Side-chain replacements in a nanobody directed at a Kribbella substrate-binding family protein

The target was a substrate-binding family protein from Kribbella.

Target sequence: MLGYFVETFLMTPTEQDRVRNLLLGFADRAGSQMTAIYMEALDSQPAAIEALIEAARRGDVSAVAITAADSIAAPYRRELDDAGVRLLIARDSP

Starting nanobody (VHH), numbered sequentially along the chain: EVQLVESGGGVVQPGGSLRLSCAASGFTLGDYPMYWYRQAAGIERELIASIFRDGSVYYVKSVKGRFTISRDNSENTMYLQMNSLRAEDTGLYYCAKVKRYNPTPIFFRNPDSFYWGQGTLVTVSS

Computed backbone of the complex, before any changes:
């Protein structure tokens, strides 16, 4: 399983770590290993999502954990679907 | 220069306990996510526990409830308390610091993503 989230405005490194912890916990509860977590930088080119898609095609990955349904833009969601990759919304743990 | 030194490994019977230490130098341990990995013979290293900057923790299912990760920022040291040890816990235990942090992805299965210590051997045998 891969993880992906988008850096939001004024997101601190501590808040980024909380998202990583949420994604790690989700993969564990789903019975899957988290192999990598990608963060899309706020003001960057879309390099993180492109690297994720390439890794998913190359790494024989079945699923990507995201924080919200709109974390990945529609064209990229279609590319992942075409590659047989499921998108899973990570639920918070208590 | 980043250095990590693990200690506290040894031979223990099933059901026993050990406390591992990871002494860090060349960086402030509390400013980075830190990880424990283990490696059984003939198997690649596996992530078992994480501690993040805010002190939040993660454990894989196989160790959750038995192992506790912690740190002492005044000693620049991370710990792993291992209770209820099993034969399958036998292996080399490594602490790890990410080499690059934000926005660079963390590749948990790529050894080149981390600085490593030398490892400390834990043997659980009856």
């Amino acid at each position: 399983m891969l993880g992906y989230f988008v850096e939001t405005f004024l997101m601190t490194p501590t808040e980024q770590d909380r998202v990583r912890n949420l994604l790690l916990g989700f993969a564990d509860r789903a019975g899957s290993q988290m192999t990598a977590i990608y963060m899309e930088a706020l003001d960057s080119q879309p390099a993180a999502i492109e690297a994720l898609i390439e890794a998913a095609r190359r790494g024989d990955v079945s699923a990507v954990a995201i924080t919200a349904a709109d974390s990945i833009a529609a064209p990229y969601r279609r590319e992942l679907d075409d590659a047989g990759v499921r998108l899973l919304i990570a639920r918070d743990s208590p | 220069e980043v250095q990590l030194v693990e200690s506290g490994g040894g031979v223990v019977q099933p059901g026993g306990s050990l406390r591992l230490s990871c002494a860090a130098s060349g960086f402030t341990l509390g400013d980075y996510p830190m990880y424990w990995y283990r490696q059984a013979a003939g198997i690649e290293r596996e992530l078992i526990a994480s501690i993040f900057r805010d002190g939040s923790v993660y454990y894989v299912k196989s160790v959750k409830g038995r192992f506790t990760i912690s740190r002492d920022n005044s000693e620049n040291t991370m710990y792993l308390q291992m209770n209820s040890l099993r034969a399958e816990d036998t292996g080399l235990y490594y602490c790890a610091k990410v080499k690059r942090y934000n926005p660079t992805p963390i590749f948990f299965r790529n050894p080149d993503s981390f600085y490593w210590g030398q490892g400390t051997l834990v043997t659980v045998s009856s």

All structures and binding outcomes described here were predicted in silico, and none was measured.

1. The first mutant carried F108K in CDR3. In the starting design, which served as the first template, F108 lay against target residues L24, M34, T35 and I37, and its backbone was hydrogen-bonded to that of T35. Predicted binding suffered severely, and F108 was kept. The mutant could not be placed reliably on the target, so its contacts were unknown. A charged lysine was probably a poor substitute for an aromatic ring on this largely nonpolar patch.

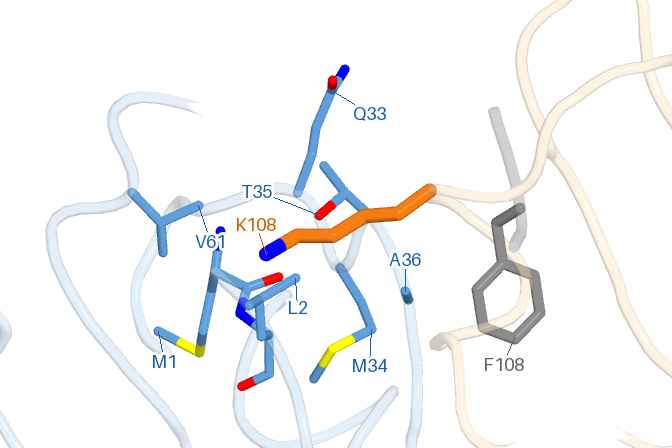
F108K laid onto the template's pose near target residues Q33, M34, T35 and A36, with the old side chain in gray, the new one in orange and the target's residues in blue. Only one of the repeated predictions is pictured each time, with dashes for its possible hydrogen bonds; the text counts only contacts that most of the models share.

2. F108L put leucine in place of the same ring, which contacted the target's L24, M34, T35 and I37. Given this replacement, binding was expected to diminish, and the template was unchanged. The binding geometry was again uncertain. The loss was smaller than with lysine, suggesting that nonpolar character met part of the requirement, but that the size or flat shape of phenylalanine also mattered.

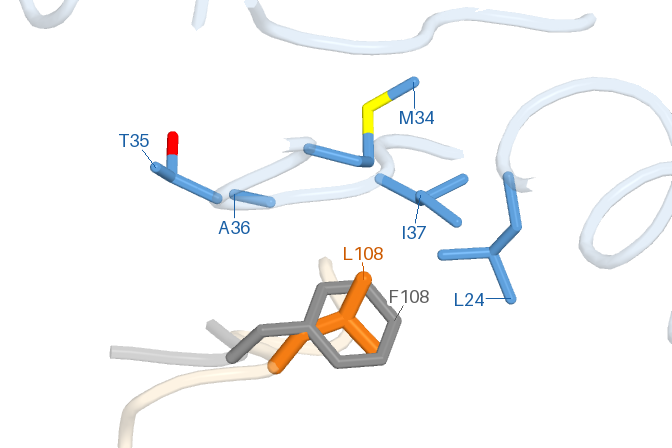
F108L with target residues L24, M34, T35, A36 and I37.

3. Y58F removed the hydroxyl from a CDR2 tyrosine that rested on L24, G25 and D28 of a target helix. Applied to the template, it favored predicted binding, and this mutant became the new template. F58 touched the same residues, so the contacts alone did not explain the gain. Possibly the hydroxyl had been costly to withdraw from water, having no hydrogen-bond partner on the target.

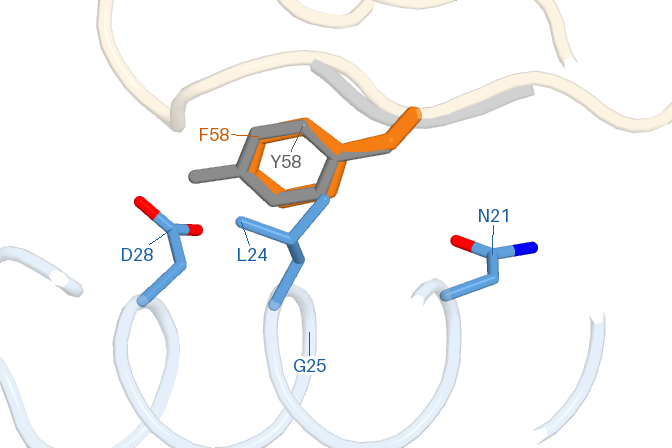
Y58F with target residues N21, L24, G25 and D28.

4. V57T+Y59D altered the CDR2 residues on either side of F58. V57 had only grazed the target's N21, and Y59 its D28. After the double replacement, the binder showed a gain in computed affinity, and both changes were carried forward. T57 and D59 remained just as peripheral. Elsewhere, binder I106 gained contact with target R20, while binder F52 and F107 lost contact with target L24 and Y38, respectively. A small shift in seating may have been responsible, but neither replacement could be credited individually.

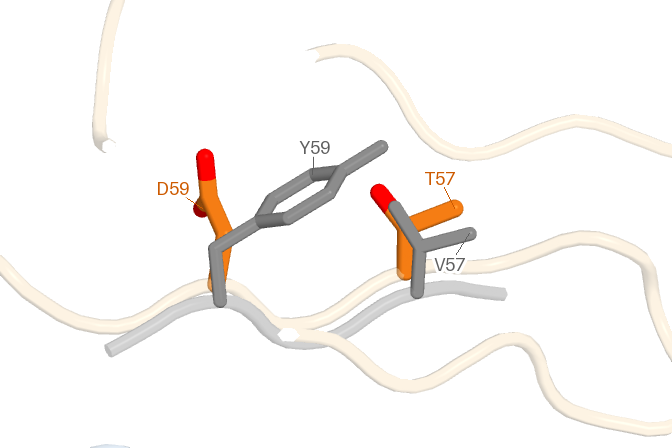
V57T+Y59D, with no target residue close enough to be drawn.

5. P105I replaced a CDR3 proline that lay against the target's Y38. With it in place, the binder was predicted to outperform the template by a wide margin, and the replacement was adopted. I105 still contacted Y38, but other parts of the interface rearranged. Binder R53 gained a backbone hydrogen bond to target D17 and approached the like-charged R20. Binder Y101 exchanged contact with target R20 for P13, and binder N102 lost its hydrogen bond to R20 and its contact with target M39. Isoleucine suits extended backbones, so it may have let the loop settle better along the target strand while still offering Y38 a nonpolar surface.

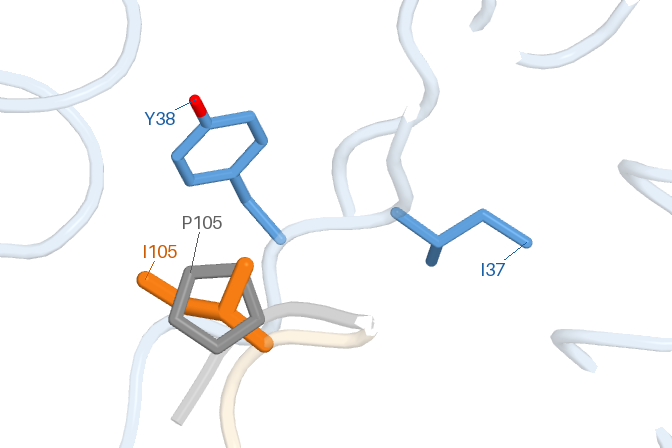
P105I with target residues I37 and Y38.

6. T57L introduced a larger, nonpolar side chain at a CDR2 position whose backbone, in the current template, was hydrogen-bonded to the target's N21. Modelled binding stayed about where it was, and T57 was retained. L57 made the same bond, consistent with an interaction that depended little on the side chain.

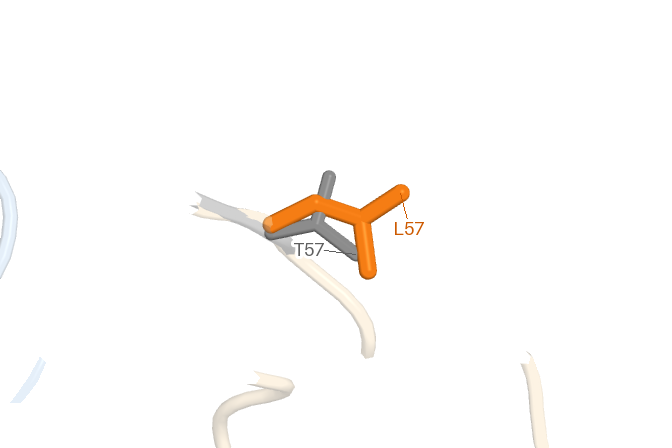
T57L, with no target residue within drawing distance.

7. R100T removed a positive charge from a CDR3 position that had no persistent contact with the target. Predicted binding was essentially unaffected, and the template kept R100. Threonine likewise found no stable partner, which suggested that this side chain contributed little to recognition.

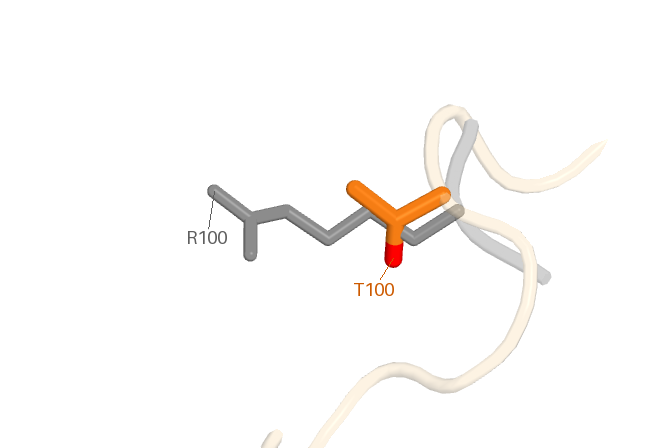
R100T, with no target residue near enough to appear.

8. T104G deleted the side chain of a CDR3 residue that both touched the target's M39 and shared a main-chain hydrogen bond with it. Given glycine here, the expected binding was much the same, and T104 stayed. G104 preserved the hydrogen bond but lost the packing, so the threonine's side-chain contact appeared dispensable.

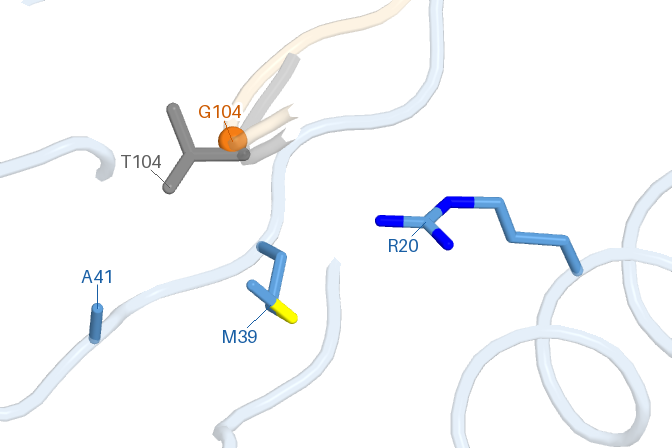
T104G with target residues R20, M39 and A41.

9. F52Y added a hydroxyl to a CDR2 ring seated against D17 and N21 of the target helix. Applied to the template, it disfavored binding in the prediction and was not kept. Y52 had the same neighbors, leaving no evident cause among the contacts. As at position 58, a hydroxyl that gained no hydrogen bond to the target may have carried a desolvation cost.

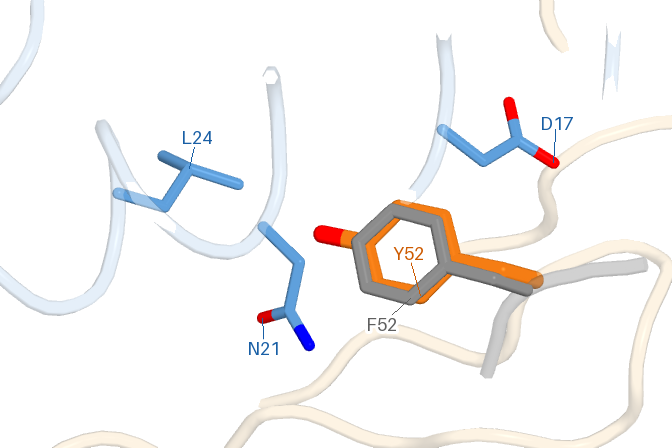
F52Y with target residues D17, N21 and L24.

10. I105Y placed a large aromatic residue where the CDR3 isoleucine met the target's Y38. After this replacement, the binder showed a large loss in predicted affinity, and I105 was retained. Y105 still touched Y38, reached target A48 and A51, and hydrogen-bonded to the backbone of target P46. However, binder K61, Y101 and T104 lost their packing against target D28, P13 and M39, respectively. Accommodating the ring probably displaced the binder, so that the added local contacts came at the expense of the wider interface.

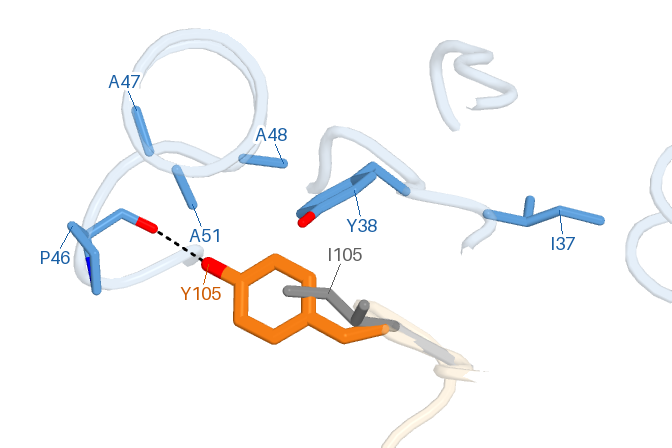
I105Y with target residues Y38, P46, A48 and A51.

11. F58N substituted a small amide for the CDR2 ring covering the target's L24, G25 and D28. With asparagine in place, the binder roughly matched the template in modelled binding, and F58 was kept. N58 gave up the ring's contacts and formed a hydrogen bond to target N21, while binder T104 lost its packing against target M39. The new polar interaction may have offset the lost surface, offering a second way to engage the same helix.

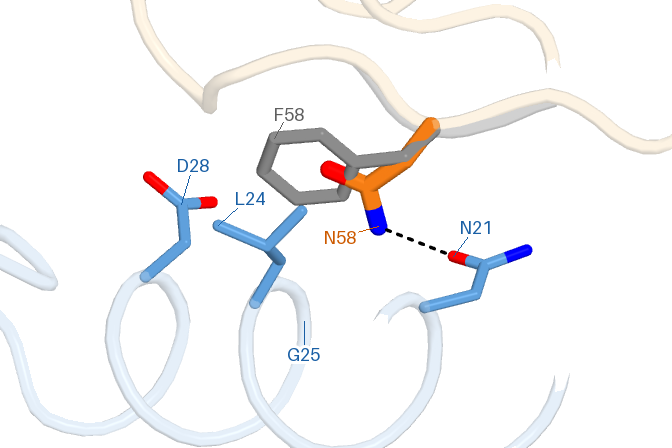
F58N with target residues N21, L24, G25 and D28.

12. R53F replaced a CDR2 arginine that lay against the target's P13 and D17, close to the like-charged R20, and held D17 through both a salt bridge and a backbone hydrogen bond. Predicted binding went down sharply, and R53 remained. F53 still touched P13 and D17 but made neither polar interaction. Binder F58 and K61 also lost packing against target D28, as did binder Y101 against P13. Bulk alone apparently could not replace the pairing with D17.

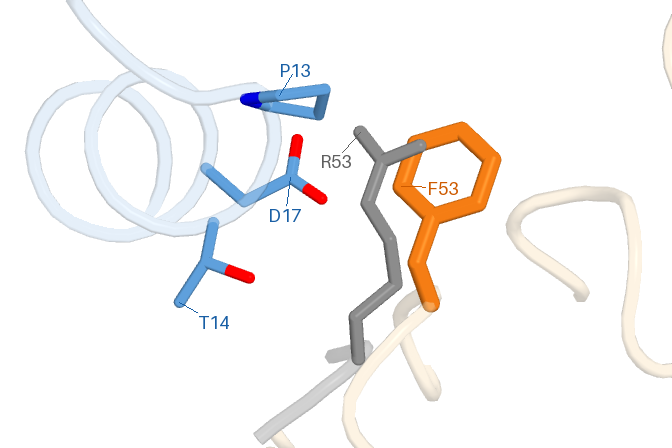
R53F with target residues P13, T14 and D17.

13. F58L put a branched aliphatic side chain in place of the ring that spanned the target's L24, G25 and D28. Computed binding suffered greatly, and the template was left as it was. L58 reached L24 and G25 but not D28. Since asparagine had been tolerated, loss of the ring could not be the whole explanation. Leucine perhaps failed because it supplied neither the coverage of phenylalanine nor the compensating hydrogen bond of asparagine.

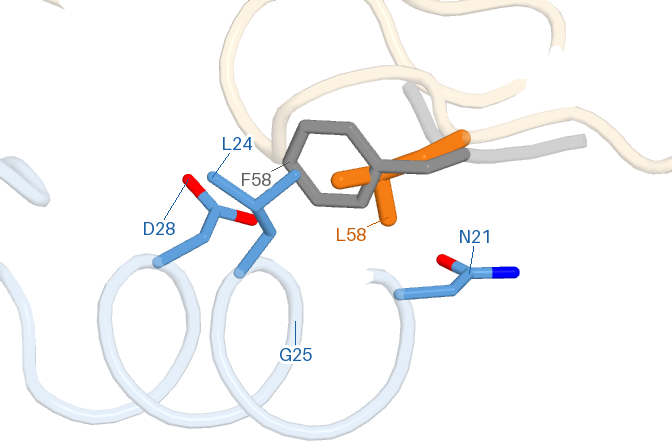
F58L with target residues N21, L24, G25 and D28.

14. R53E reversed the charge of the arginine that touched the target's P13 and formed the salt bridge with D17. Given this reversal, binding was expected to be much diminished, and arginine was again retained. E53 made a hydrogen bond to target T14 but brought its negative charge close to D17, and binder T104 lost its packing against target M39. Together with R53F, this pointed to the lost pairing with D17 as the common cause, with repulsion a likely further burden here.

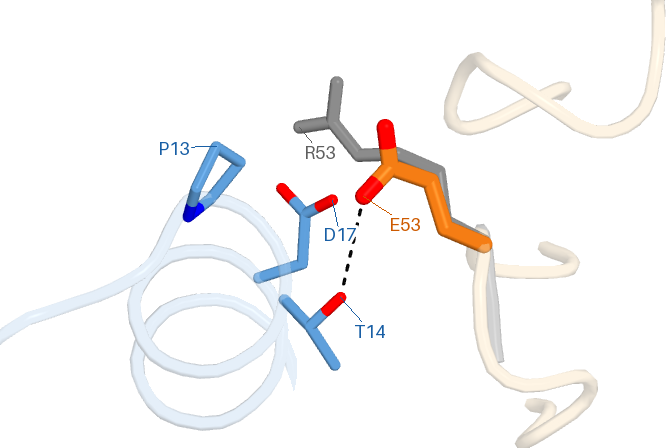
R53E with target residues P13, T14 and D17.

15. F107D exchanged a CDR3 phenylalanine resting on the target's A36 for a small acidic residue. Applied to the template, it favored predicted binding and was carried forward. D107 kept the contact with A36 and gained no new partner, so the contacts did not account for the improvement. One possibility was that this position remained largely exposed to water, which would suit a carboxylate better than a ring.

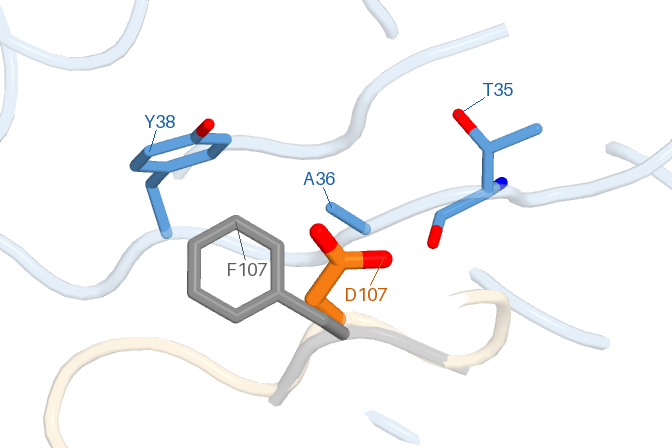
F107D with target residues T35, A36 and Y38.

16. N102H changed a CDR3 asparagine that by now only brushed the target's P13 and Q16. After the replacement, the binder showed approximate parity with the template in predicted affinity, and N102 was kept. H102 settled against P13, but this firmer contact seemed to add little.

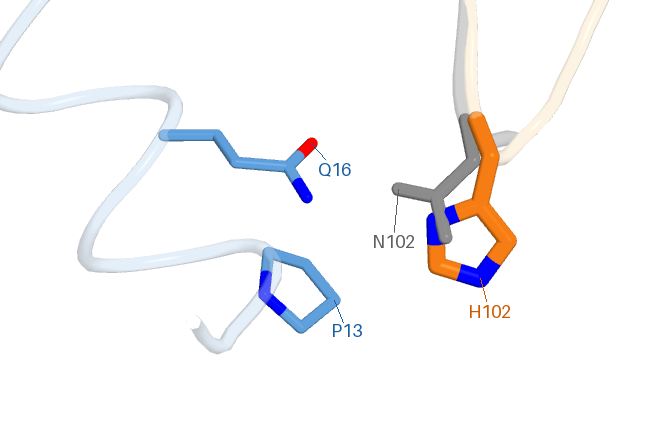
N102H with target residues P13 and Q16.

The best design overall was mutant 15, which carried V57T+Y58F+Y59D+P105I+F107D relative to the start. It was predicted to bind far better than the starting nanobody, and its interface was modelled with confidence.

Final sequence: EVQLVESGGGVVQPGGSLRLSCAASGFTLGDYPMYWYRQAAGIERELIASIFRDGSTFDVKSVKGRFTISRDNSENTMYLQMNSLRAEDTGLYYCAKVKRYNPTIIDFRNPDSFYWGQGTLVTVSS

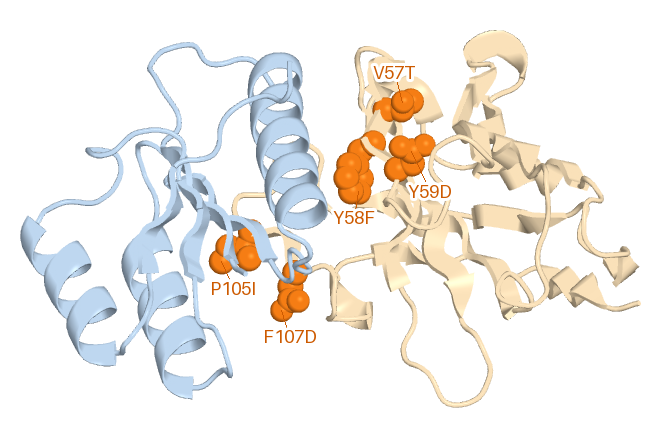
The whole final complex, with the target in pale blue, the binder in pale orange and the side chains that differ from the start as orange spheres.

Taken together, the predictions favored a binder that engaged both a strand and a helix of the target. Along the strand and its adjoining loop, binder T104, I106 and F108 formed main-chain hydrogen bonds with target M39, I37 and T35, respectively. Phenylalanine was preferred at binder position 108, on the nonpolar patch around target L24, M34 and I37, and isoleucine at 105, against target Y38. Position 107 did better with aspartate than with phenylalanine.

On the helix, the predictions favored arginine at binder position 53, paired with target D17, and phenylalanine at 52. Position 58 accepted either phenylalanine across target L24, G25 and D28 or asparagine bonded to N21. The salt bridge from binder D54 to target R18 and the hydrogen bonds from framework K61 to target D28 and R29 were also present, although neither binder position was varied. Binder T57 and D59 were favored as a pair, while the single replacements at 57, 100, 102 and 104 made little difference. The choices to avoid, by these predictions, were lysine or leucine at 108, proline or tyrosine at 105, phenylalanine or glutamate at 53, leucine at 58, and a tyrosine hydroxyl at either 52 or 58.